The target was a predicted Zn-dependent protease, minimal metalloprotease (MMP)-like domain, from Nocardiopsaceae.

Target sequence: MDSEAMDLDAFEELVSRAYAALPPWVQRSMADVALLVGDRPSSSPGPGRLLLGCFVGVPRTRRGRRVPGSPPDRIELYRVPILRVCRSREEVEAKVSMVLRHEIGHALGIGEERLRELGY

Starting antibody Fv, with heavy chain (HC) and light chain (LC) each numbered sequentially: VH: QVQLQQSGPRLVRPSQTLSLTCAISGDSNLNFLKSWSWIRQSPSRGLEWLGRTRARLEWRNDYAVSVKSRITVNPDTSRNQFTLQLNSVTPEDTALYYCARGGRNGSGPSWNLFDYWGQGTLVTVSS VL: QSALTQPASVSGSPGQSITISCTGTSSDIGGYDYVNWYQQHPDKAPKVLLYEVSKRPSGVSSRFSGSKSGNTASLTISGLQAEDQADYHCSSLTTSKLVVFGGGTKLTVL

All structures and binding changes described here were computed by a structure prediction model, and none was measured.

The first design combined two replacements, HC L33F+L57V. HC L33 had rested against target S16 and L35, while HC L57 had touched target L36, V37, G38, E76 and Y78, with a backbone hydrogen bond to V37. In the model, the pair appeared to improve binding. HC F33 kept target S16 but not L35, and HC V57 kept everything except target L36. HC W111 also lost touch with target E13. These losses did not explain the gain, and neither replacement could be credited alone. Both entered the parent sequence, the best so far and the basis for further changes.

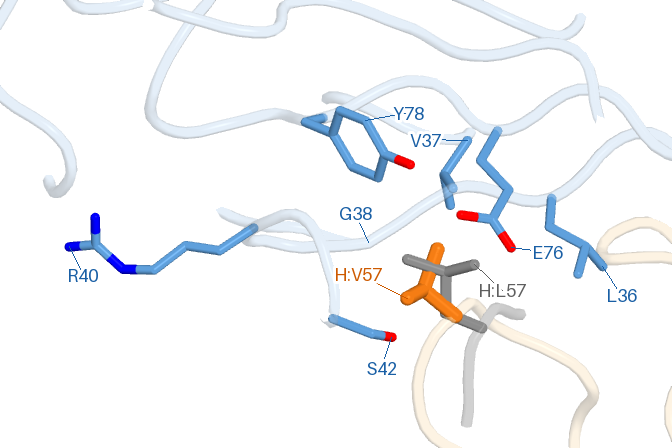
HC L57V, with the old side chain in gray, the new one in orange, and target residues including L36, V37, E76 and Y78 in blue. Here and below, any dashes link polar atoms that lie close in one sampled model; the description keeps to bonds found in a majority of the models.

HC L30Y changed a leucine that had only grazed target A34. The variant's predicted grip on the target tightened. The tyrosine lay against target A34, L36, P72 and R74, and HC F33 picked up target Y19. The broad ring probably covered a largely nonpolar patch that leucine had been unable to span. HC Y30 was carried forward.

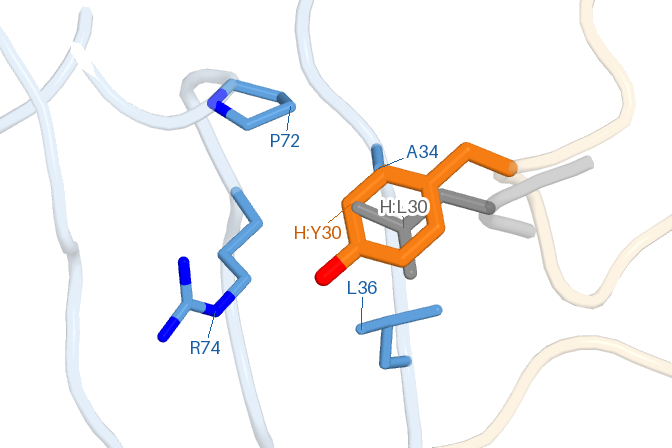
HC L30Y beside target A34, L36, P72 and R74.

HC V57E put an acid in place of the valine that had contacted target V37, G38, E76 and Y78. Set against the parent sequence, the variant was far inferior in predicted binding. The model could not place the antibody reliably, so no new contacts could be read. A plausible cause was the cost of burying a negative charge, especially near target E76. Valine stayed.

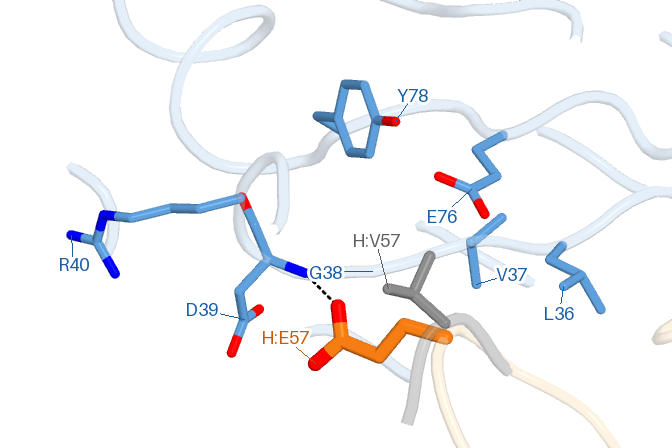
HC V57E with target L36 through R40, E76 and Y78.

LC K97V removed a lysine that had made only glancing contact with target D9. In the computational screen, it was predicted to weaken binding and was dropped. The valine was just as marginal to target D9, so direct contacts offered no explanation. The lysine may have supplied a longer-range attraction to the acidic target helix.

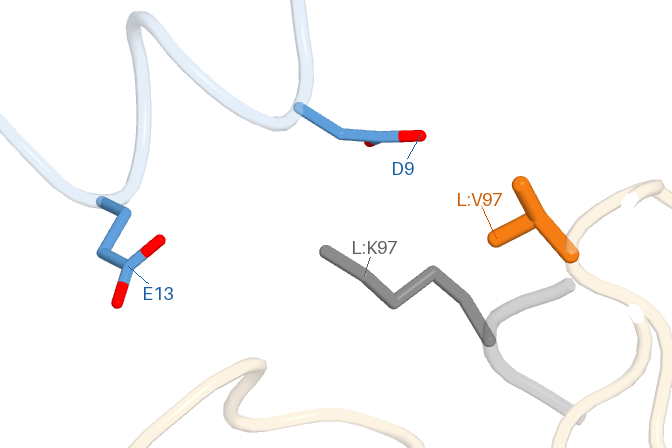
LC K97V near target D9 and E13.

HC G108A+P109L altered CDR-H3, where the glycine had no lasting target contact and the proline leaned on target E13. Computationally, this design bound comparably to the parent sequence and was not adopted. HC L109 reached target E12 as well as E13, but target L35 lost its backbone hydrogen bond with HC F32 and its contact with HC F33. The gains and losses may have cancelled, or may each have mattered little.

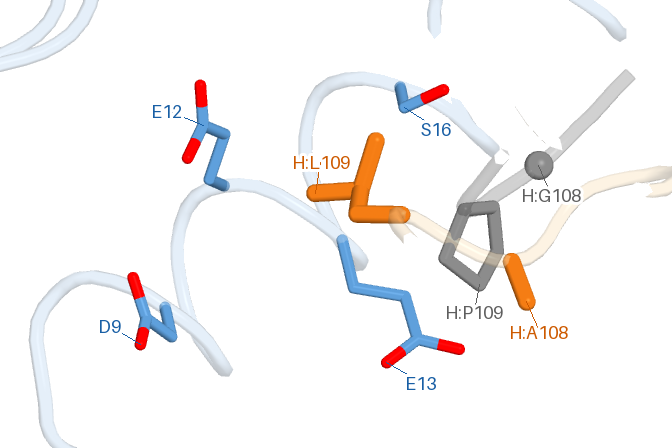
HC G108A+P109L with target D9, E12, E13 and S16.

HC F32Q replaced a ring that had sat among target E12, V15, S16, L35 and V37, at a position whose backbone bonded to L35. By prediction, it was likely a wash. The glutamine touched target E12, L35, L36 and V37 and hydrogen-bonded to the V37 backbone. Salt bridges from HC R54 to target E12 and from HC R60 to target D9 disappeared. The new hydrogen bond perhaps made up for what was lost, suggesting that this site could accept a neutral polar side chain. The parent sequence kept phenylalanine.

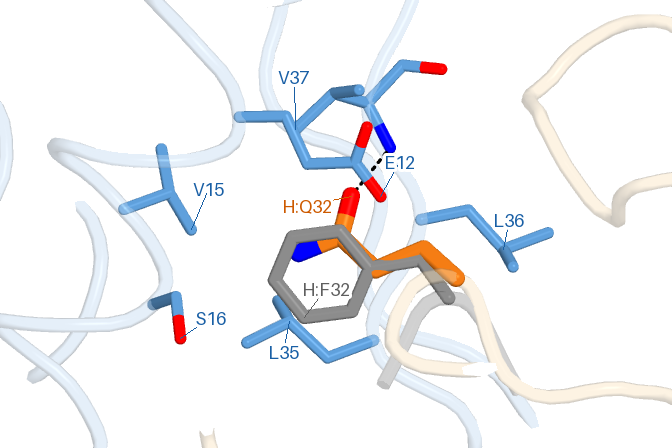
HC F32Q among target E12, V15, S16, L35, L36 and V37.

HC R56W exchanged an arginine that had lain against target L8 and V37 and formed salt bridges with target D9 and E12. In the model, it appeared to impair binding severely. Tryptophan still touched all of these residues and hydrogen-bonded to target E12, which also gained a salt bridge from HC R104, while HC F32 and F33 lost interactions with target L35. Arginine offers both a nonpolar stem and a charged tip, and the ring probably substituted only for the stem. HC R56 was retained.

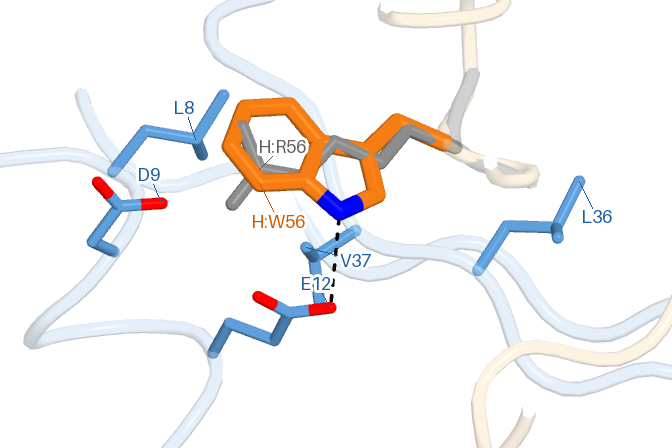
HC R56W with target L8, D9, E12, L36 and V37.

HC V57I added one carbon to the valine seated against target V37, G38, E76 and Y78. The modelled grip of this variant tightened greatly. Isoleucine preserved those contacts and the backbone bond to target V37, and it also reached target L36. Elsewhere, HC Y30 let go of target R74, and target L35 lost its backbone bond with HC F32 and its contact with HC F33. The original leucine had also touched target L36, so reach was probably not the whole reason. Isoleucine may have combined that reach with valine's beta-branching, which suits a backbone paired with a strand. HC I57 joined the parent sequence.

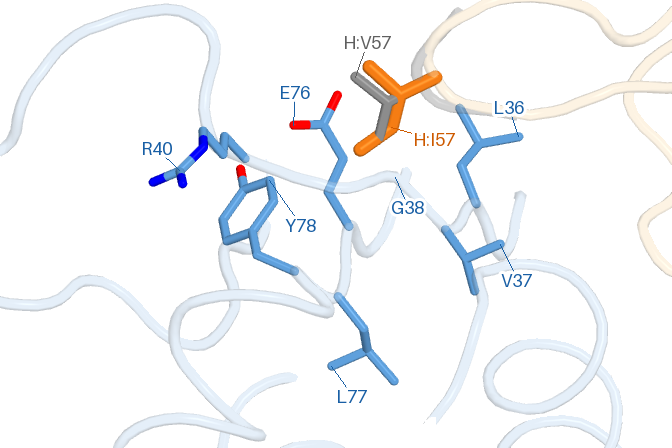
HC V57I with target residues including L36, V37, G38, E76 and Y78.

HC S107G removed a side chain that had just brushed target E13. When the variant was compared with the parent sequence, its computed binding was indistinguishable. The glycine made no persistent contact, and a new hydrogen bond from HC R104 to target S16 brought no evident benefit. The serine seemed to contribute little, but it remained.

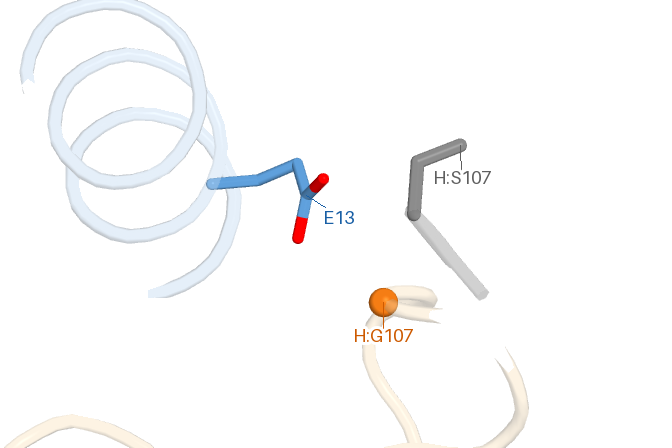
HC S107G near target E13.

HC Y30M+R60N replaced both the tyrosine covering target A34, L36 and P72 and an arginine paired with target D9. In the screen, the combination was predicted to weaken binding sharply, and it was discarded. HC M30 held no stable contact, and HC N60 only skimmed target L8. The antibody shifted: HC F32 left target E12, V15 and S16 for Y19, HC N29 bonded to the backbone of target A31, and HC N31 met target A34. Loss of the ring, the salt bridge or both could have unseated it.

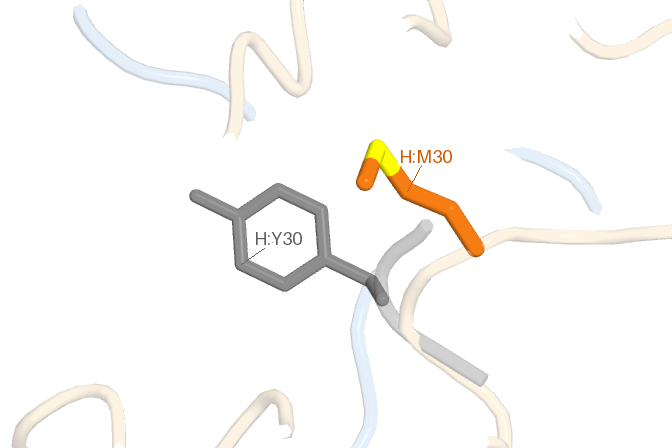
HC Y30M, with the old binder laid onto the new pose and no target residue close enough to draw.

HC Y30I changed the same tyrosine alone, again removing the ring from target A34, L36 and P72. Computationally, this design bound much less favorably than the parent sequence. The isoleucine found no steady partner and the antibody moved, with HC F32 losing target E12, V15 and S16 while HC F33 gained target L35. Together with the leucine and methionine versions, this suggested that hydrophobicity was not enough at HC position 30. The tyrosine, which was kept, probably also helped hold the neighbouring loop residues against the target.

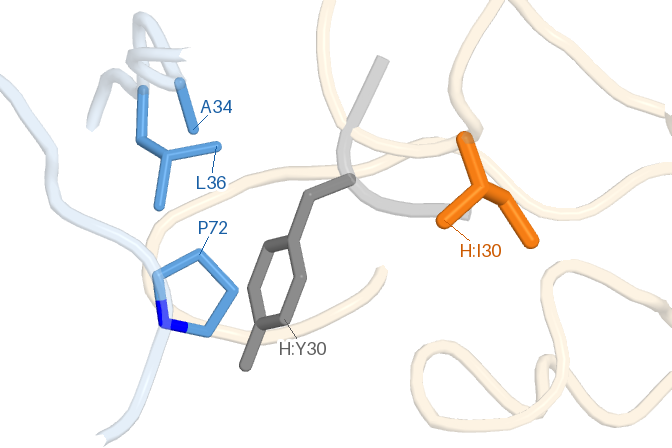
HC Y30I beside target A34, L36 and P72.

HC I57E+G108A altered the isoleucine nestled against target L36, V37, G38, E76 and Y78, along with a glycine at the fringe of target E13. The prediction made this a likely major setback, and it was not pursued. No dependable binding arrangement emerged. Since glutamate alone had done the same at HC position 57, the acid was the probable cause.

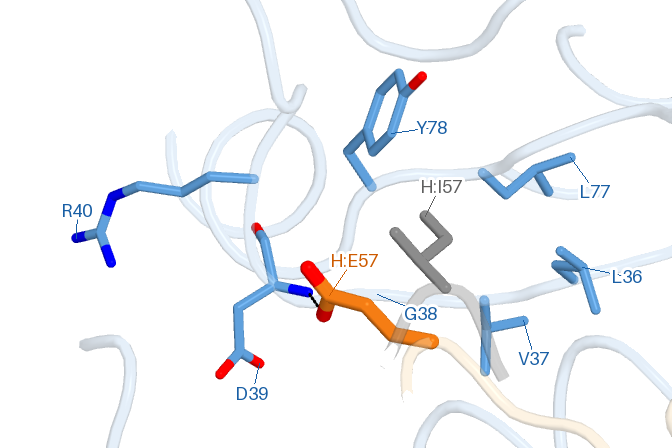
HC I57E with target L36 through R40, L77 and Y78.

HC G106P introduced a rigid residue where glycine had made no sustained target contact. It appeared to have no effect on predicted binding. The proline also stayed clear of the target, although HC P109 settled against target E13. This part of the loop seemed to tolerate stiffening without profiting from it, and the parent sequence was unchanged.

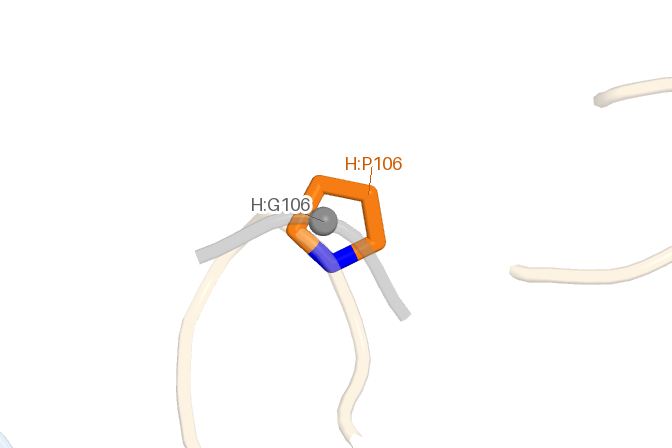
HC G106P, with no target residue near enough to be shown.

HC G108A was then made by itself, at the glycine that lightly touched target E13. The computed grip neither tightened nor loosened. Alanine had no regular contact, while HC R104 bonded to target S16 and HC P109 met target E13. The replacement was not kept, but its neutrality supported blaming the glutamate in HC I57E+G108A.

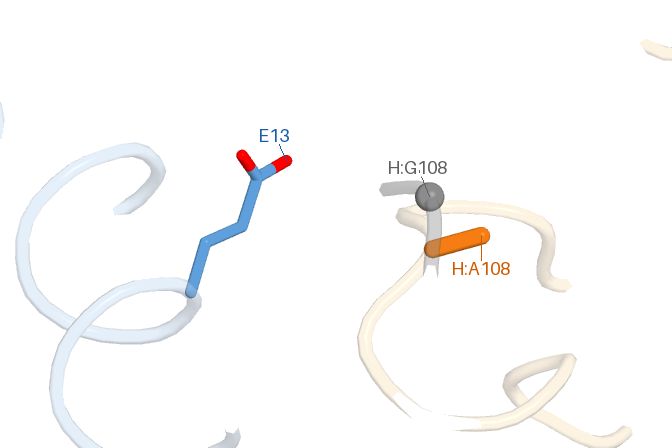
HC G108A near target E13.

HC P109K placed a positive charge where proline had scarcely reached target E13. Set against the parent sequence, it showed about the same predicted binding and was left aside. The lysine formed no lasting contact. Merely adding a basic residue near the acidic helix was apparently insufficient, perhaps because the flexible side chain remained in solvent.

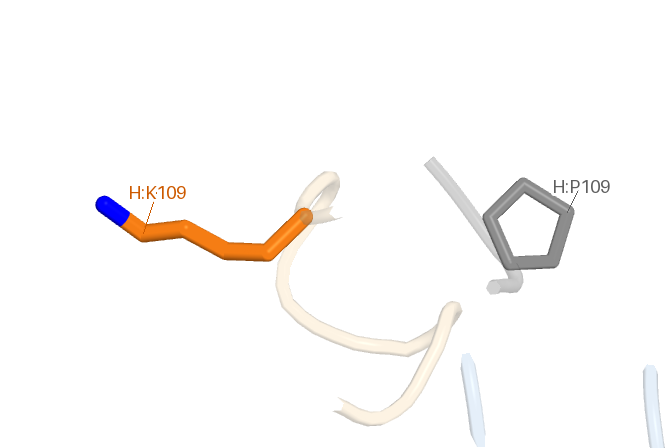
HC P109K, with the old binder superimposed on the new pose and no target residue within drawing range.

HC Y30I+I57V changed the tyrosine on target A34, L36 and P72 and the isoleucine on target L36, V37, G38, E76 and Y78. The screen predicted much weaker binding, so neither replacement was kept. In the shifted complex, HC I30 was disengaged, and HC V57 retained its backbone bond but lost target L36 and Y78. New interactions of HC F33 with target L35 and HC R104 with target S16 did not compensate. Each new residue had already fared worse than the one it replaced in a single comparison, so both probably contributed.

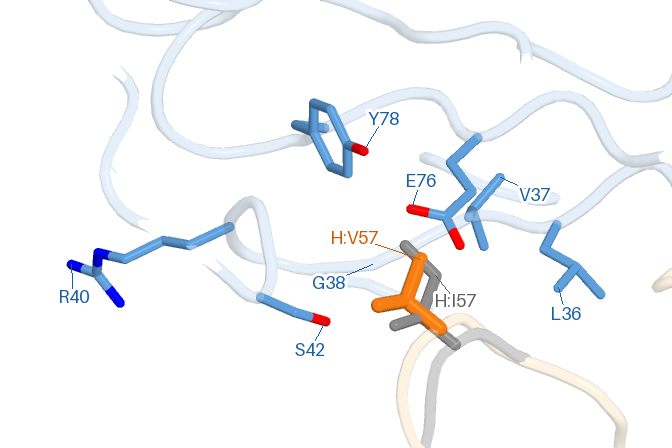
HC I57V with target residues including L36, V37, G38, E76 and Y78.

HC F32R+R104Y replaced the ring lying among target E12, V15, S16, L35 and V37, and an arginine salt-bridged to target E13. Computationally, the design bound unfavorably compared with the parent sequence and was rejected. HC R32 kept only target L35, HC Y104 just grazed target S16, and HC P109 gained target E13. Poorer packing, the missing salt bridge or both may have been responsible.

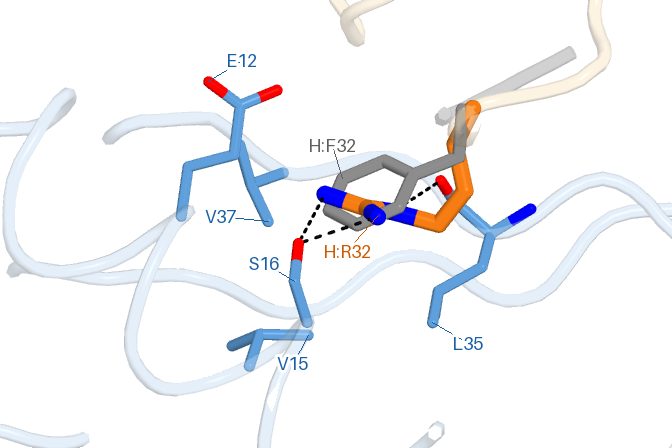
HC F32R among target E12, V15, S16, L35 and V37.

The best design overall carried HC L30Y+L33F+L57I. It had a confidently modelled interface and was predicted to bind far better than the starting antibody.

Final sequence: VH: QVQLQQSGPRLVRPSQTLSLTCAISGDSNYNFFKSWSWIRQSPSRGLEWLGRTRARIEWRNDYAVSVKSRITVNPDTSRNQFTLQLNSVTPEDTALYYCARGGRNGSGPSWNLFDYWGQGTLVTVSS VL: QSALTQPASVSGSPGQSITISCTGTSSDIGGYDYVNWYQQHPDKAPKVLLYEVSKRPSGVSSRFSGSKSGNTASLTISGLQAEDQADYHCSSLTTSKLVVFGGGTKLTVL

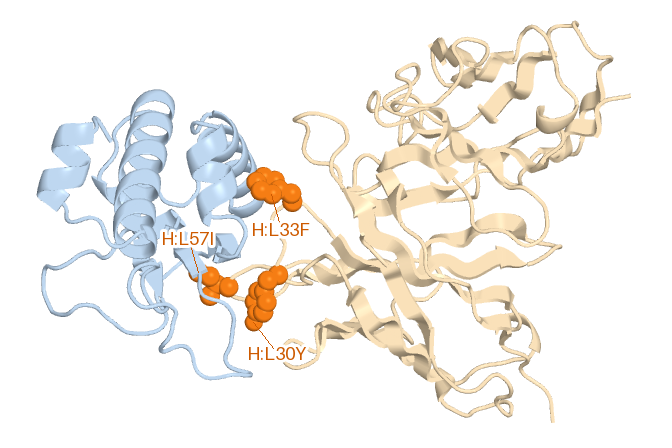
The whole final complex, with the target in pale blue, the binder in pale orange and the side chains that differ from the start as orange spheres.

Taken together, the predictions favored a binder that packed closely against the target's strands and presented positive charge to its acidic helix. On the strands, they favored isoleucine at HC 57, bonded through its backbone to target V37 and touching target L36 and Y78, and tyrosine at HC 30, covering target A34, L36 and P72. HC F32 spanned helix and strand, although glutamine had served about as well. HC F33 lay on target S16 and Y19, but its own contribution was never isolated.

Along the helix, the favored design paired HC R54, R56 and R60 with the target D9 and E12 patch, and HC R104 with target E13. The evidence for needing arginine was clearest at HC 56, and LC K97 was also worth keeping despite its marginal contact. Replacements at HC 106 to 109 made little difference. The predictions argued most strongly against an acid at HC 57, an aliphatic residue in place of the ring at HC 30, and trading the charge of HC R56 for aromatic bulk.